# Changing a minibinder against ribonuclease VapC

The target was ribonuclease VapC from a Verrucomicrobiota bacterium.

Target sequence: MLLLDANVLIYAFRRDLPKHATAKRWLDTKLSADEPVELLVLSELAFLRITTNRRAFAQPSRFEEALRFLDALRCCPIVSELHPGPEHRSIFVRVARDYHLTGNDLSDAFVVAAAIEAGAILASADRGFARFRGLRWIDPLRGE

Starting binder sequence: ASQAELQRALAELRRKMPLKVAMVARVFGMEEAQRTFVGHLRRKLGGLSPEQEEEVRREVRRLAEENAPELDRILAQ

Predicted complex (target, then binder):
């Protein structure tokens, strides 16, 4: 079970990013493979917010274009939505406390807690995820 | 997979997912839609022969092309 972070989606979507081709190939491989692929609403929201934001991109994506990318991803049978379960909040609090996460970093604690609860491998280009004990993490943009 | 199992799975695909097939083909391309839905049927049926995979690719193309006009109308709204 793979949980996709927003940055993997952004790289796979934005053709103008240096790592786009790598991310798109990796994603294409996973969409036809056997391992379940999961999305969090939090990560989909982050994808939509960042790709349409003029402060993030000089030529931001149109909302409908970004939305169609997510819709097409959700049309793939291997893809489903991961919903935080009953233990998510307690895991989230432990991660935030143990790693002293505050402010914008709490989104990372949310994603980490979802991956740990589900027993998922987090796919993210953010090397900061390497620090979390009990998290299985891969960087698809650096190969396997 | 038996041919009977494959034909039932293709019928189900035509009935339940024709616009999803068209959407994947529209946004990710025909080759990706074919790989994705071959992968889906391979998982569902526990394996496909090379001839069965080609049959699935043909069906995916047909579904994507047949449903493209309806998808265009939906996306234009």
């Amino acid at each position: 079970m793979l949980l996709l972070d927003a940055n993997v989606l952004i790289y796979a979507f934005r053709r103008d990013l240096p790592k786009h081709a790598t991310a798109k190939r990796w994603l294409d491989t996973k969409l036809s493979a056997d391992e379940p692929v999961e999305l969090l609403v939090l990560s989909e929201l982050a994808f939509l917010r960042i790709t349409t934001n003029r402060r993030a991109f000089a030529q931001p994506s149109r909302f409908e274009e970004a939305l169609r990318f997510l819709d097409a991803l959700r049309c793939c049978p291997i893809v489903s939505e991961l919903h935080p379960g009953p233990e998510h909040r307690s895991i989230f609090v432990r991660v935030a406390r143990d790693y002293h996460l505050t402010g914008n970093d709490l989104s990372d604690a949310f994603v980490v807690a979802a991956a740990i609860e589900a027993g998922a491998i987090l796919a993210s280009a953010d090397r900061g995820f390497a620090r979390f004990r009990g998290l299985r993490w891969i960087d698809p943009l650096r190969g396997e | 997979a038996s041919q009977a199992e494959l034909q039932r799975a293709l019928a189900e695909l035509r009935r339940k997912m024709p616009l999803k097939v068209a959407m994947v083909a529209r946004v990710f391309g025909m080759e990706e839609a074919q790989r994705t839905f071959v992968g889906h049927l391979r998982r569902k049926l526990g394996g496909l022969s090379p001839e069965q995979e080609e049959e699935v690719r043909r069906e995916v193309r047909r579904l994507a092309e047949e449903n493209a006009p309806e998808l265009d109308r939906i996306l234009a709204q």

All structures and binding effects here were computed rather than measured, each verdict reflecting how a prediction model judged the interface.

## Round 1: lysine 20 to tyrosine, glutamate 32 to tryptophan

In the binder's first helix, Lys20 lay against target Cys75. In its second, Glu32 touched target Asp28, a like charge. The predicted effect of making both aromatic was strongly negative. No reliable bound arrangement emerged, so neither change could be blamed individually, and the starting design remained the running best.

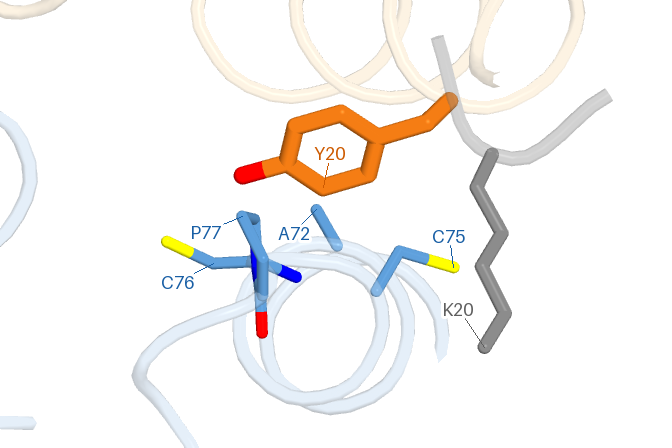
Lysine 20 to tyrosine near target Ala72, Cys75, Cys76 and Pro77, with the old side chain gray, the new one orange and target residues blue. These views use one predicted model apiece and draw its polar contacts as dashes; only those that persist from model to model count as bonds in the text.

## Round 2: lysine 20 to arginine, leucine 75 to glutamate

Binder Lys20 touched target Cys75, while binder Leu75, in the third helix, rested on target Arg68. The variant was predicted to bind more weakly and was dropped. Arg20 gained a hydrogen bond to the Cys75 backbone, and Glu75 formed a salt bridge with Arg68. Such exposed polar contacts may not have repaid the cost of displacing water and losing the leucine's packing.

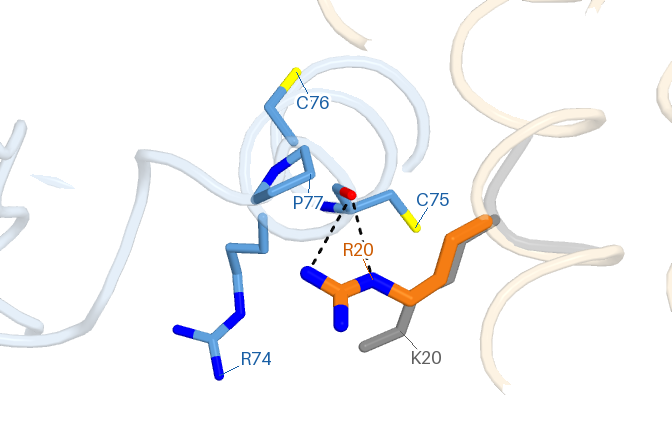
Lysine 20 to arginine beside target Arg74, Cys75, Cys76 and Pro77.

## Round 3: valine 21 to isoleucine, phenylalanine 37 to tryptophan

Binder Val21, in the first helix, had no lasting target contact, while Phe37, in the second, lay on Pro77 in a target loop. The pair was predicted to be beneficial and entered the running best. Ile21 stayed off the target, Trp37 kept the proline contact, and binder Phe28 lost touch with target Cys76. Aromatic rings stack well on proline, so the broader indole may have helped, though this round could not separate the changes.

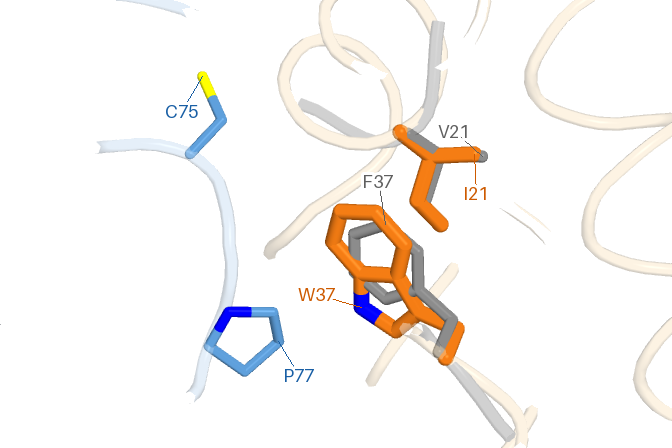
Phenylalanine 37 to tryptophan and valine 21 to isoleucine, with target Cys75 and Pro77.

## Round 4: arginine 35 to glutamate, arginine 43 to histidine

On the binder's second helix, Arg35 grazed target Ser32. Arg43 hydrogen-bonded to the backbone of target Ala33 and lay against Ala33, Asp34 and Ile78. Replacing both was predicted to be highly deleterious, leaving the binder's position uncertain. Histidine may have been too short for the loop, and the lost positive charge may have mattered near Asp34.

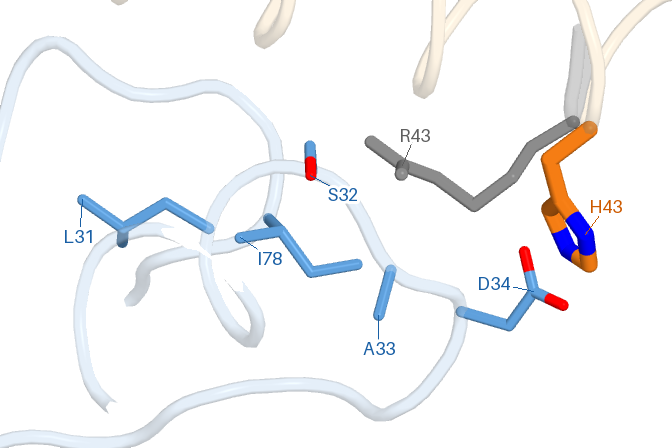
Arginine 43 to histidine, overlaid on the earlier pose, with target Leu31, Ser32, Ala33, Asp34 and Ile78.

## Round 5: phenylalanine 28 to methionine

Phe28, in the binder's first helix, sat against the target's helical residues Phe69, Ala72 and Leu73. This single change had a large negative predicted effect, with no dependable complex. Methionine is also hydrophobic, so the patch probably needed the shape of a flat, rigid ring as well.

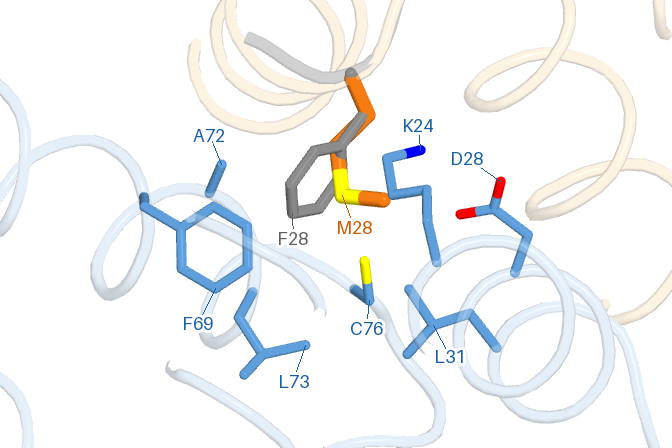
Phenylalanine 28 to methionine, overlaid on the earlier pose, with target Lys24, Asp28, Leu31, Phe69, Ala72, Leu73 and Cys76.

## Round 6: valine 24 to alanine, phenylalanine 28 to arginine

Binder Val24 covered target Cys75 and Cys76, one turn from Phe28 on its nonpolar patch. Binding was predicted to be much weaker, and the binder could not be placed reliably. Alanine may have left a gap, while arginine would have brought charge onto a surface poorly suited to it.

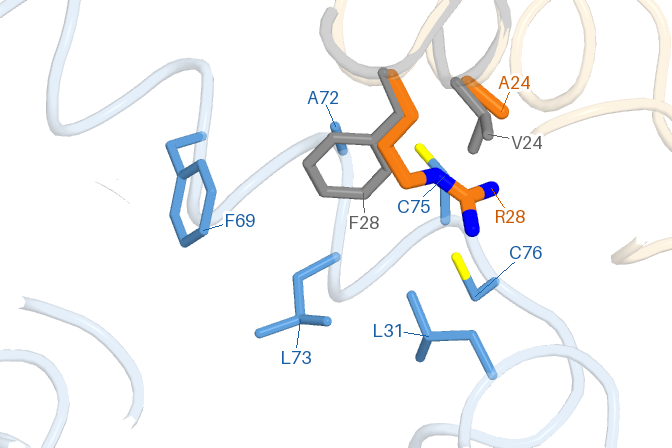
Phenylalanine 28 to arginine and valine 24 to alanine, overlaid on the earlier pose, with target Leu31, Phe69, Ala72, Leu73, Cys75 and Cys76.

## Round 7: phenylalanine 28 to asparagine, arginine 43 to asparagine

Binder Phe28 touched target Phe69, Ala72 and Leu73, and binder Arg43 reached the target's Ala33 loop. The predicted effect was sharply negative, with no trustworthy pose. A short polar amide probably offered neither the ring's nonpolar surface nor the arginine's reach.

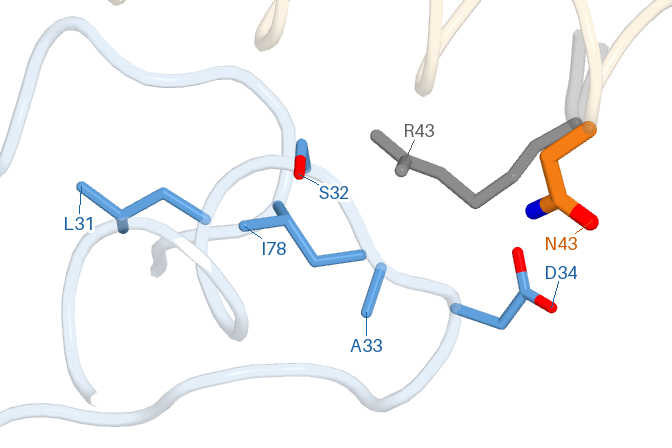
Arginine 43 to asparagine, overlaid on the earlier pose, with target Leu31, Ser32, Ala33, Asp34 and Ile78.

## Round 8: tryptophan 37 to phenylalanine

Binder Trp37 lay on target Pro77, and this change restored the original residue while keeping Ile21. The variant was predicted to bind far more weakly. Phe37 still touched Pro77, although binder Arg43 no longer packed against target Ala33. The reversal pointed to tryptophan as the source of the gain in round 3, probably through its larger ring, and Trp37 stayed.

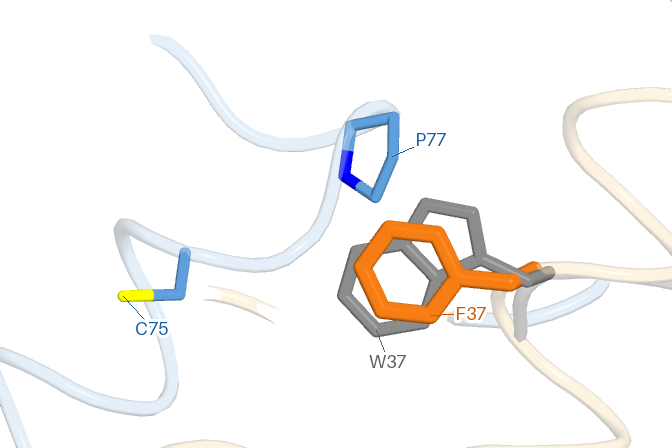
Tryptophan 37 to phenylalanine near target Cys75 and Pro77.

## Round 9: phenylalanine 28 to tyrosine, histidine 40 to tyrosine

Binder Phe28 occupied the patch around target Ala72, and His40, in the binder's second helix, touched target Pro77. The two tyrosines were predicted to be severely deleterious and gave no convincing complex. A hydroxyl on the nonpolar patch or crowding at the proline could each have been responsible.

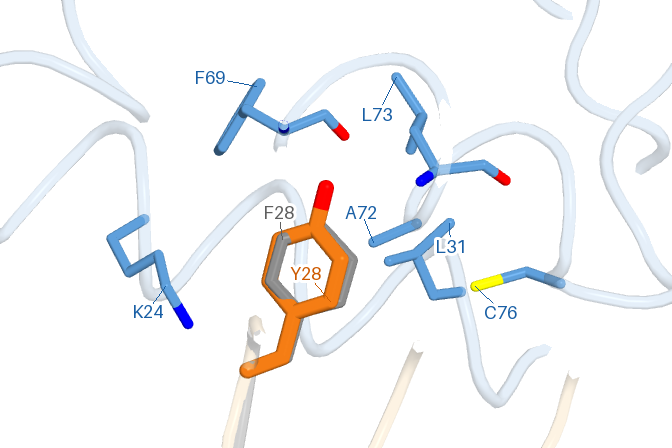
Phenylalanine 28 to tyrosine, overlaid on the earlier pose, with target Lys24, Leu31, Phe69, Ala72, Leu73 and Cys76.

## Round 10: threonine 36 to methionine

Thr36, in the binder's second helix, touched target Cys76. The change was predicted to be roughly neutral and was not kept. Met36 also reached target Leu31 and Pro77, while binder Val27 gained target Phe69 and binder Phe28 regained Cys76. Binder Arg43 formed a salt bridge with target Asp34 but lost its packing on Ala33 and Ile78, and binder Glu32 no longer packed on target Asp28. The gains and losses may have cancelled.

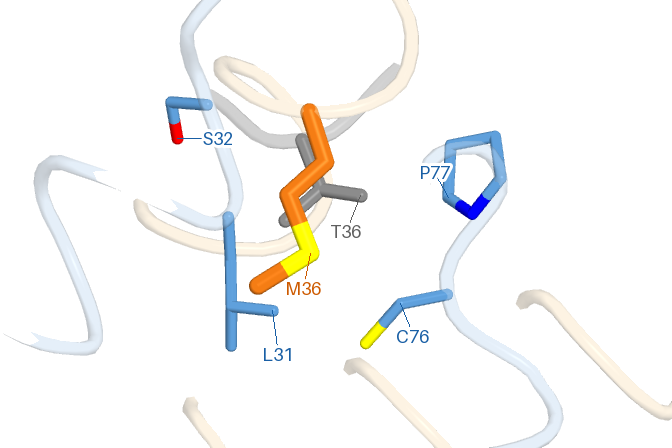
Threonine 36 to methionine among target Leu31, Ser32, Cys76 and Pro77.

## Round 11: methionine 23 to tryptophan, valine 24 to leucine

In the binder's first helix, Met23 lay across target Arg68, Asp71, Ala72 and Cys75, and Val24 met Cys75 and Cys76. Enlarging both had a strongly negative predicted effect and left the docking unresolved. The helices may have fitted too closely for the extra bulk.

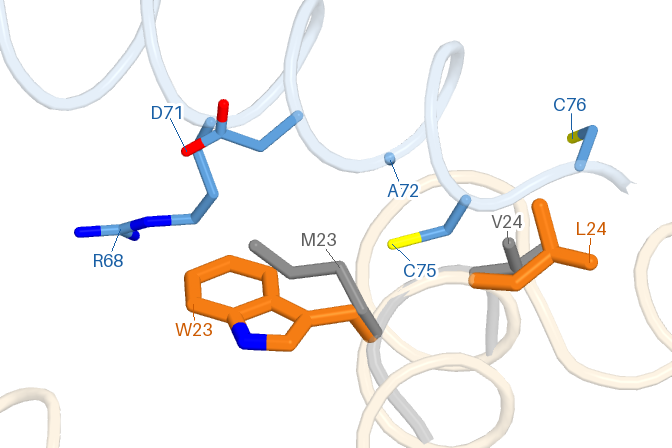
Methionine 23 to tryptophan and valine 24 to leucine, overlaid on the earlier pose, with target Arg68, Asp71, Ala72, Cys75 and Cys76.

## Round 12: glutamate 32 to glutamine

Binder Glu32 still held its negative charge close to target Asp28. With glutamine, the binder was predicted to bind more tightly, and it became the running best. Gln32 kept the packing and added a hydrogen bond to the Asp28 backbone. The similarly sized amide probably helped by removing repulsion and supplying a hydrogen bond donor.

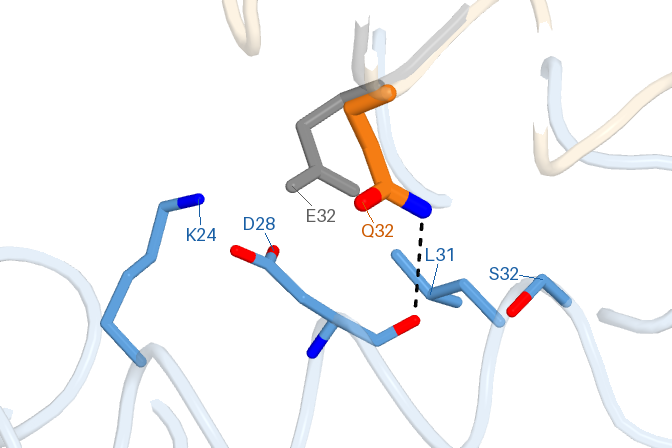
Glutamate 32 to glutamine near target Lys24, Asp28, Leu31 and Ser32.

## Round 13: phenylalanine 28 to tryptophan, arginine 43 to serine

Binder Phe28 now touched target Lys24 as well as Phe69, Ala72 and Leu73. Binder Arg43 hydrogen-bonded to the target's Ala33 backbone and packed against Asp34 and Ile78. The predicted effect was large and negative. Trp28 traded Lys24 for target Leu27 and Leu31, while Ser43 merely brushed Asp34. Binder Val24 lost target Cys76, and binder Gln32 lost its hydrogen bond. The bigger ring may have displaced its neighbours while serine released the loop.

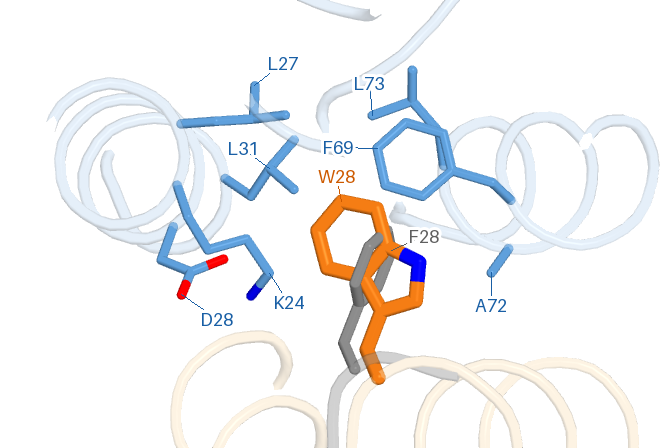
Phenylalanine 28 to tryptophan among target Lys24, Leu27, Asp28, Leu31, Phe69, Ala72 and Leu73.

## Round 14: lysine 20 to methionine

Binder Lys20 rested against target Cys75. Methionine was predicted to be deleterious and was not adopted. It touched the same cysteine, so the contacts did not explain the decline.

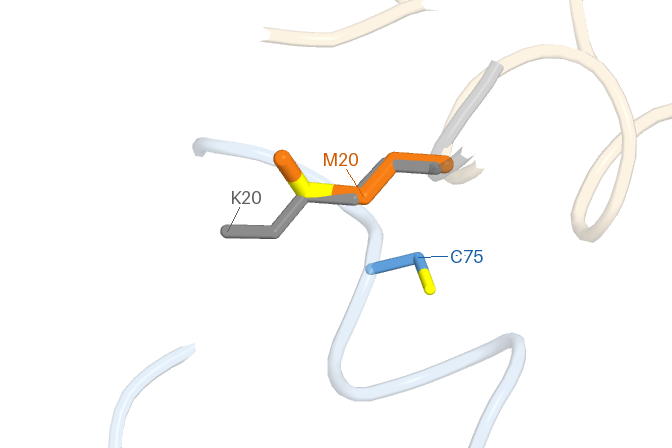
Lysine 20 to methionine beside target Cys75.

## Round 15: arginine 62 to glutamine

Arg62, in the binder's third helix, had no persistent target contact. The predicted effect was essentially neutral, and arginine was retained. Gln62 also stayed clear of the target, which probably explained why it mattered so little.

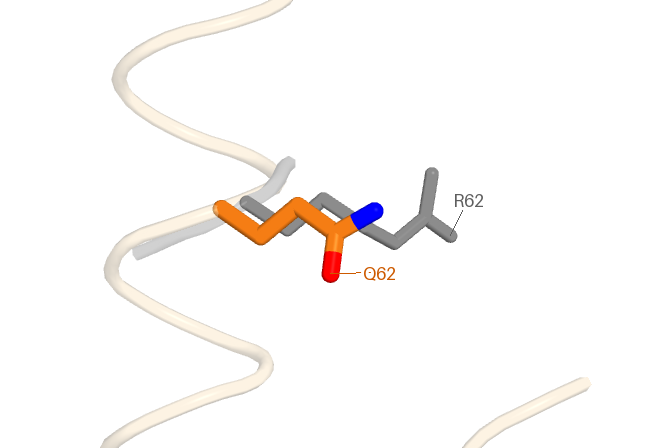
Arginine 62 to glutamine, with no target residue close enough to draw.

## Round 16: valine 27 to phenylalanine, phenylalanine 28 to valine

Binder Val27 touched target Arg68 and Ala72, while binder Phe28 met Lys24, Phe69, Ala72 and Leu73. Swapping them was predicted to make binding much weaker, and no credible pose remained. Composition was unchanged, but adjacent helix residues point about 100 degrees apart, so the relocated ring probably could not fill the vacated space.

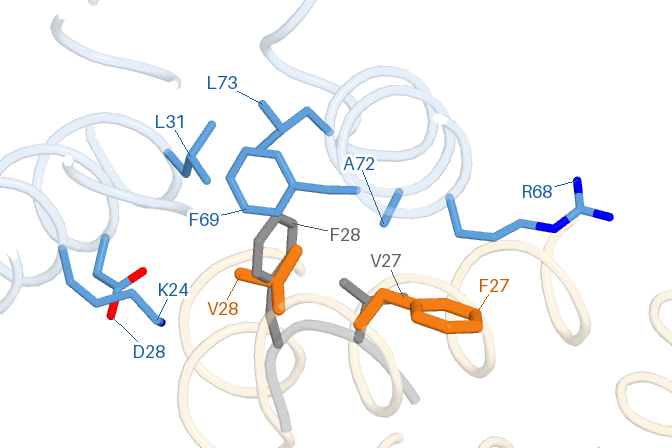
Phenylalanine 28 to valine and valine 27 to phenylalanine, overlaid on the earlier pose, with target Lys24, Asp28, Leu31, Arg68, Phe69, Ala72 and Leu73.

## Round 17: threonine 36 to isoleucine, glycine 39 to alanine

On the binder's second helix, Thr36 touched target Cys76 and Gly39 barely reached target Ser32. The predicted effect was positive, and both changes joined the running best. Ile36 left Cys76 for Leu31, Ser32 and Pro77, and Ala39 packed against Ser32. Binder Val27 gained target Phe69, binder Phe28 gained target Leu31, and binder Arg43 lost target Ile78 but formed a salt bridge with Asp34.

Several of these contacts had appeared in round 10 without predicted benefit, so hydrophobicity at position 36 alone seemed insufficient. Isoleucine's compact shape, the packing on Ser32 or alanine's preference for helices may have made the difference.

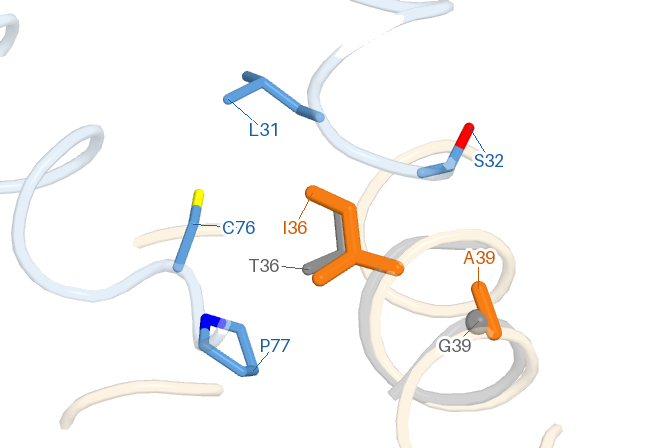
Threonine 36 to isoleucine and glycine 39 to alanine, with target Leu31, Ser32, Cys76 and Pro77.

## The final design

The best design overall came from round 17 and carried Ile21, Gln32, Ile36, Trp37 and Ala39. It was predicted to bind far more tightly than the starting design, with a confidently modelled interface.

Final binder sequence: ASQAELQRALAELRRKMPLKIAMVARVFGMEQAQRIWVAHLRRKLGGLSPEQEEEVRREVRRLAEENAPELDRILAQ

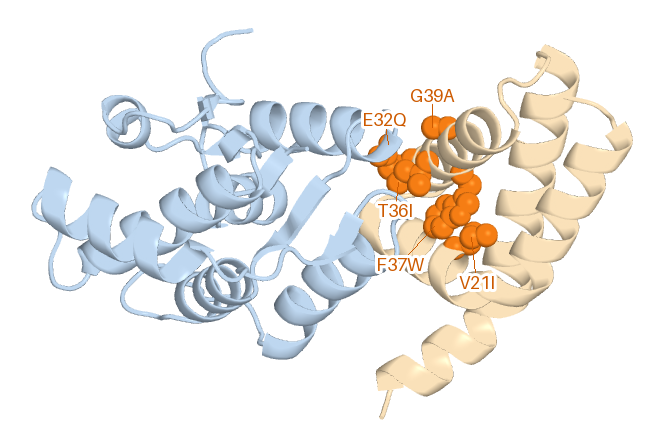
The final complex, with the target pale blue, the binder pale orange and side chains that differ from the start as orange spheres.

## What the predictions favored

On the binder's first helix, the predictions favored phenylalanine at position 28, against target Leu31, Phe69, Ala72 and Leu73. Every variant replacing it fared far worse, although only methionine was tested alone. Beside it, Met23, Val24 and Val27 covered the target helix and adjoining Cys76, and paired changes that resized them were disfavored. Lysine remained the preferred residue at position 20, against target Cys75, and binder Leu75 stayed on target Arg68.

On the second helix, the predictions favored a neutral amide at position 32 beside target Asp28, and tryptophan at 37 on target Pro77, alongside binder His40. Ile36 and Ala39 were favored as a pair of compact nonpolar residues near target Ser32. A long, positive arginine at 43 suited the target's Ala33 backbone and Asp34, though it was only ever replaced in combination.

The predictions argued against a negative charge facing target Asp28, a smaller ring on Pro77, added bulk in the close-fitting first helix, and giving up the ring at binder position 28 or the reach at 43.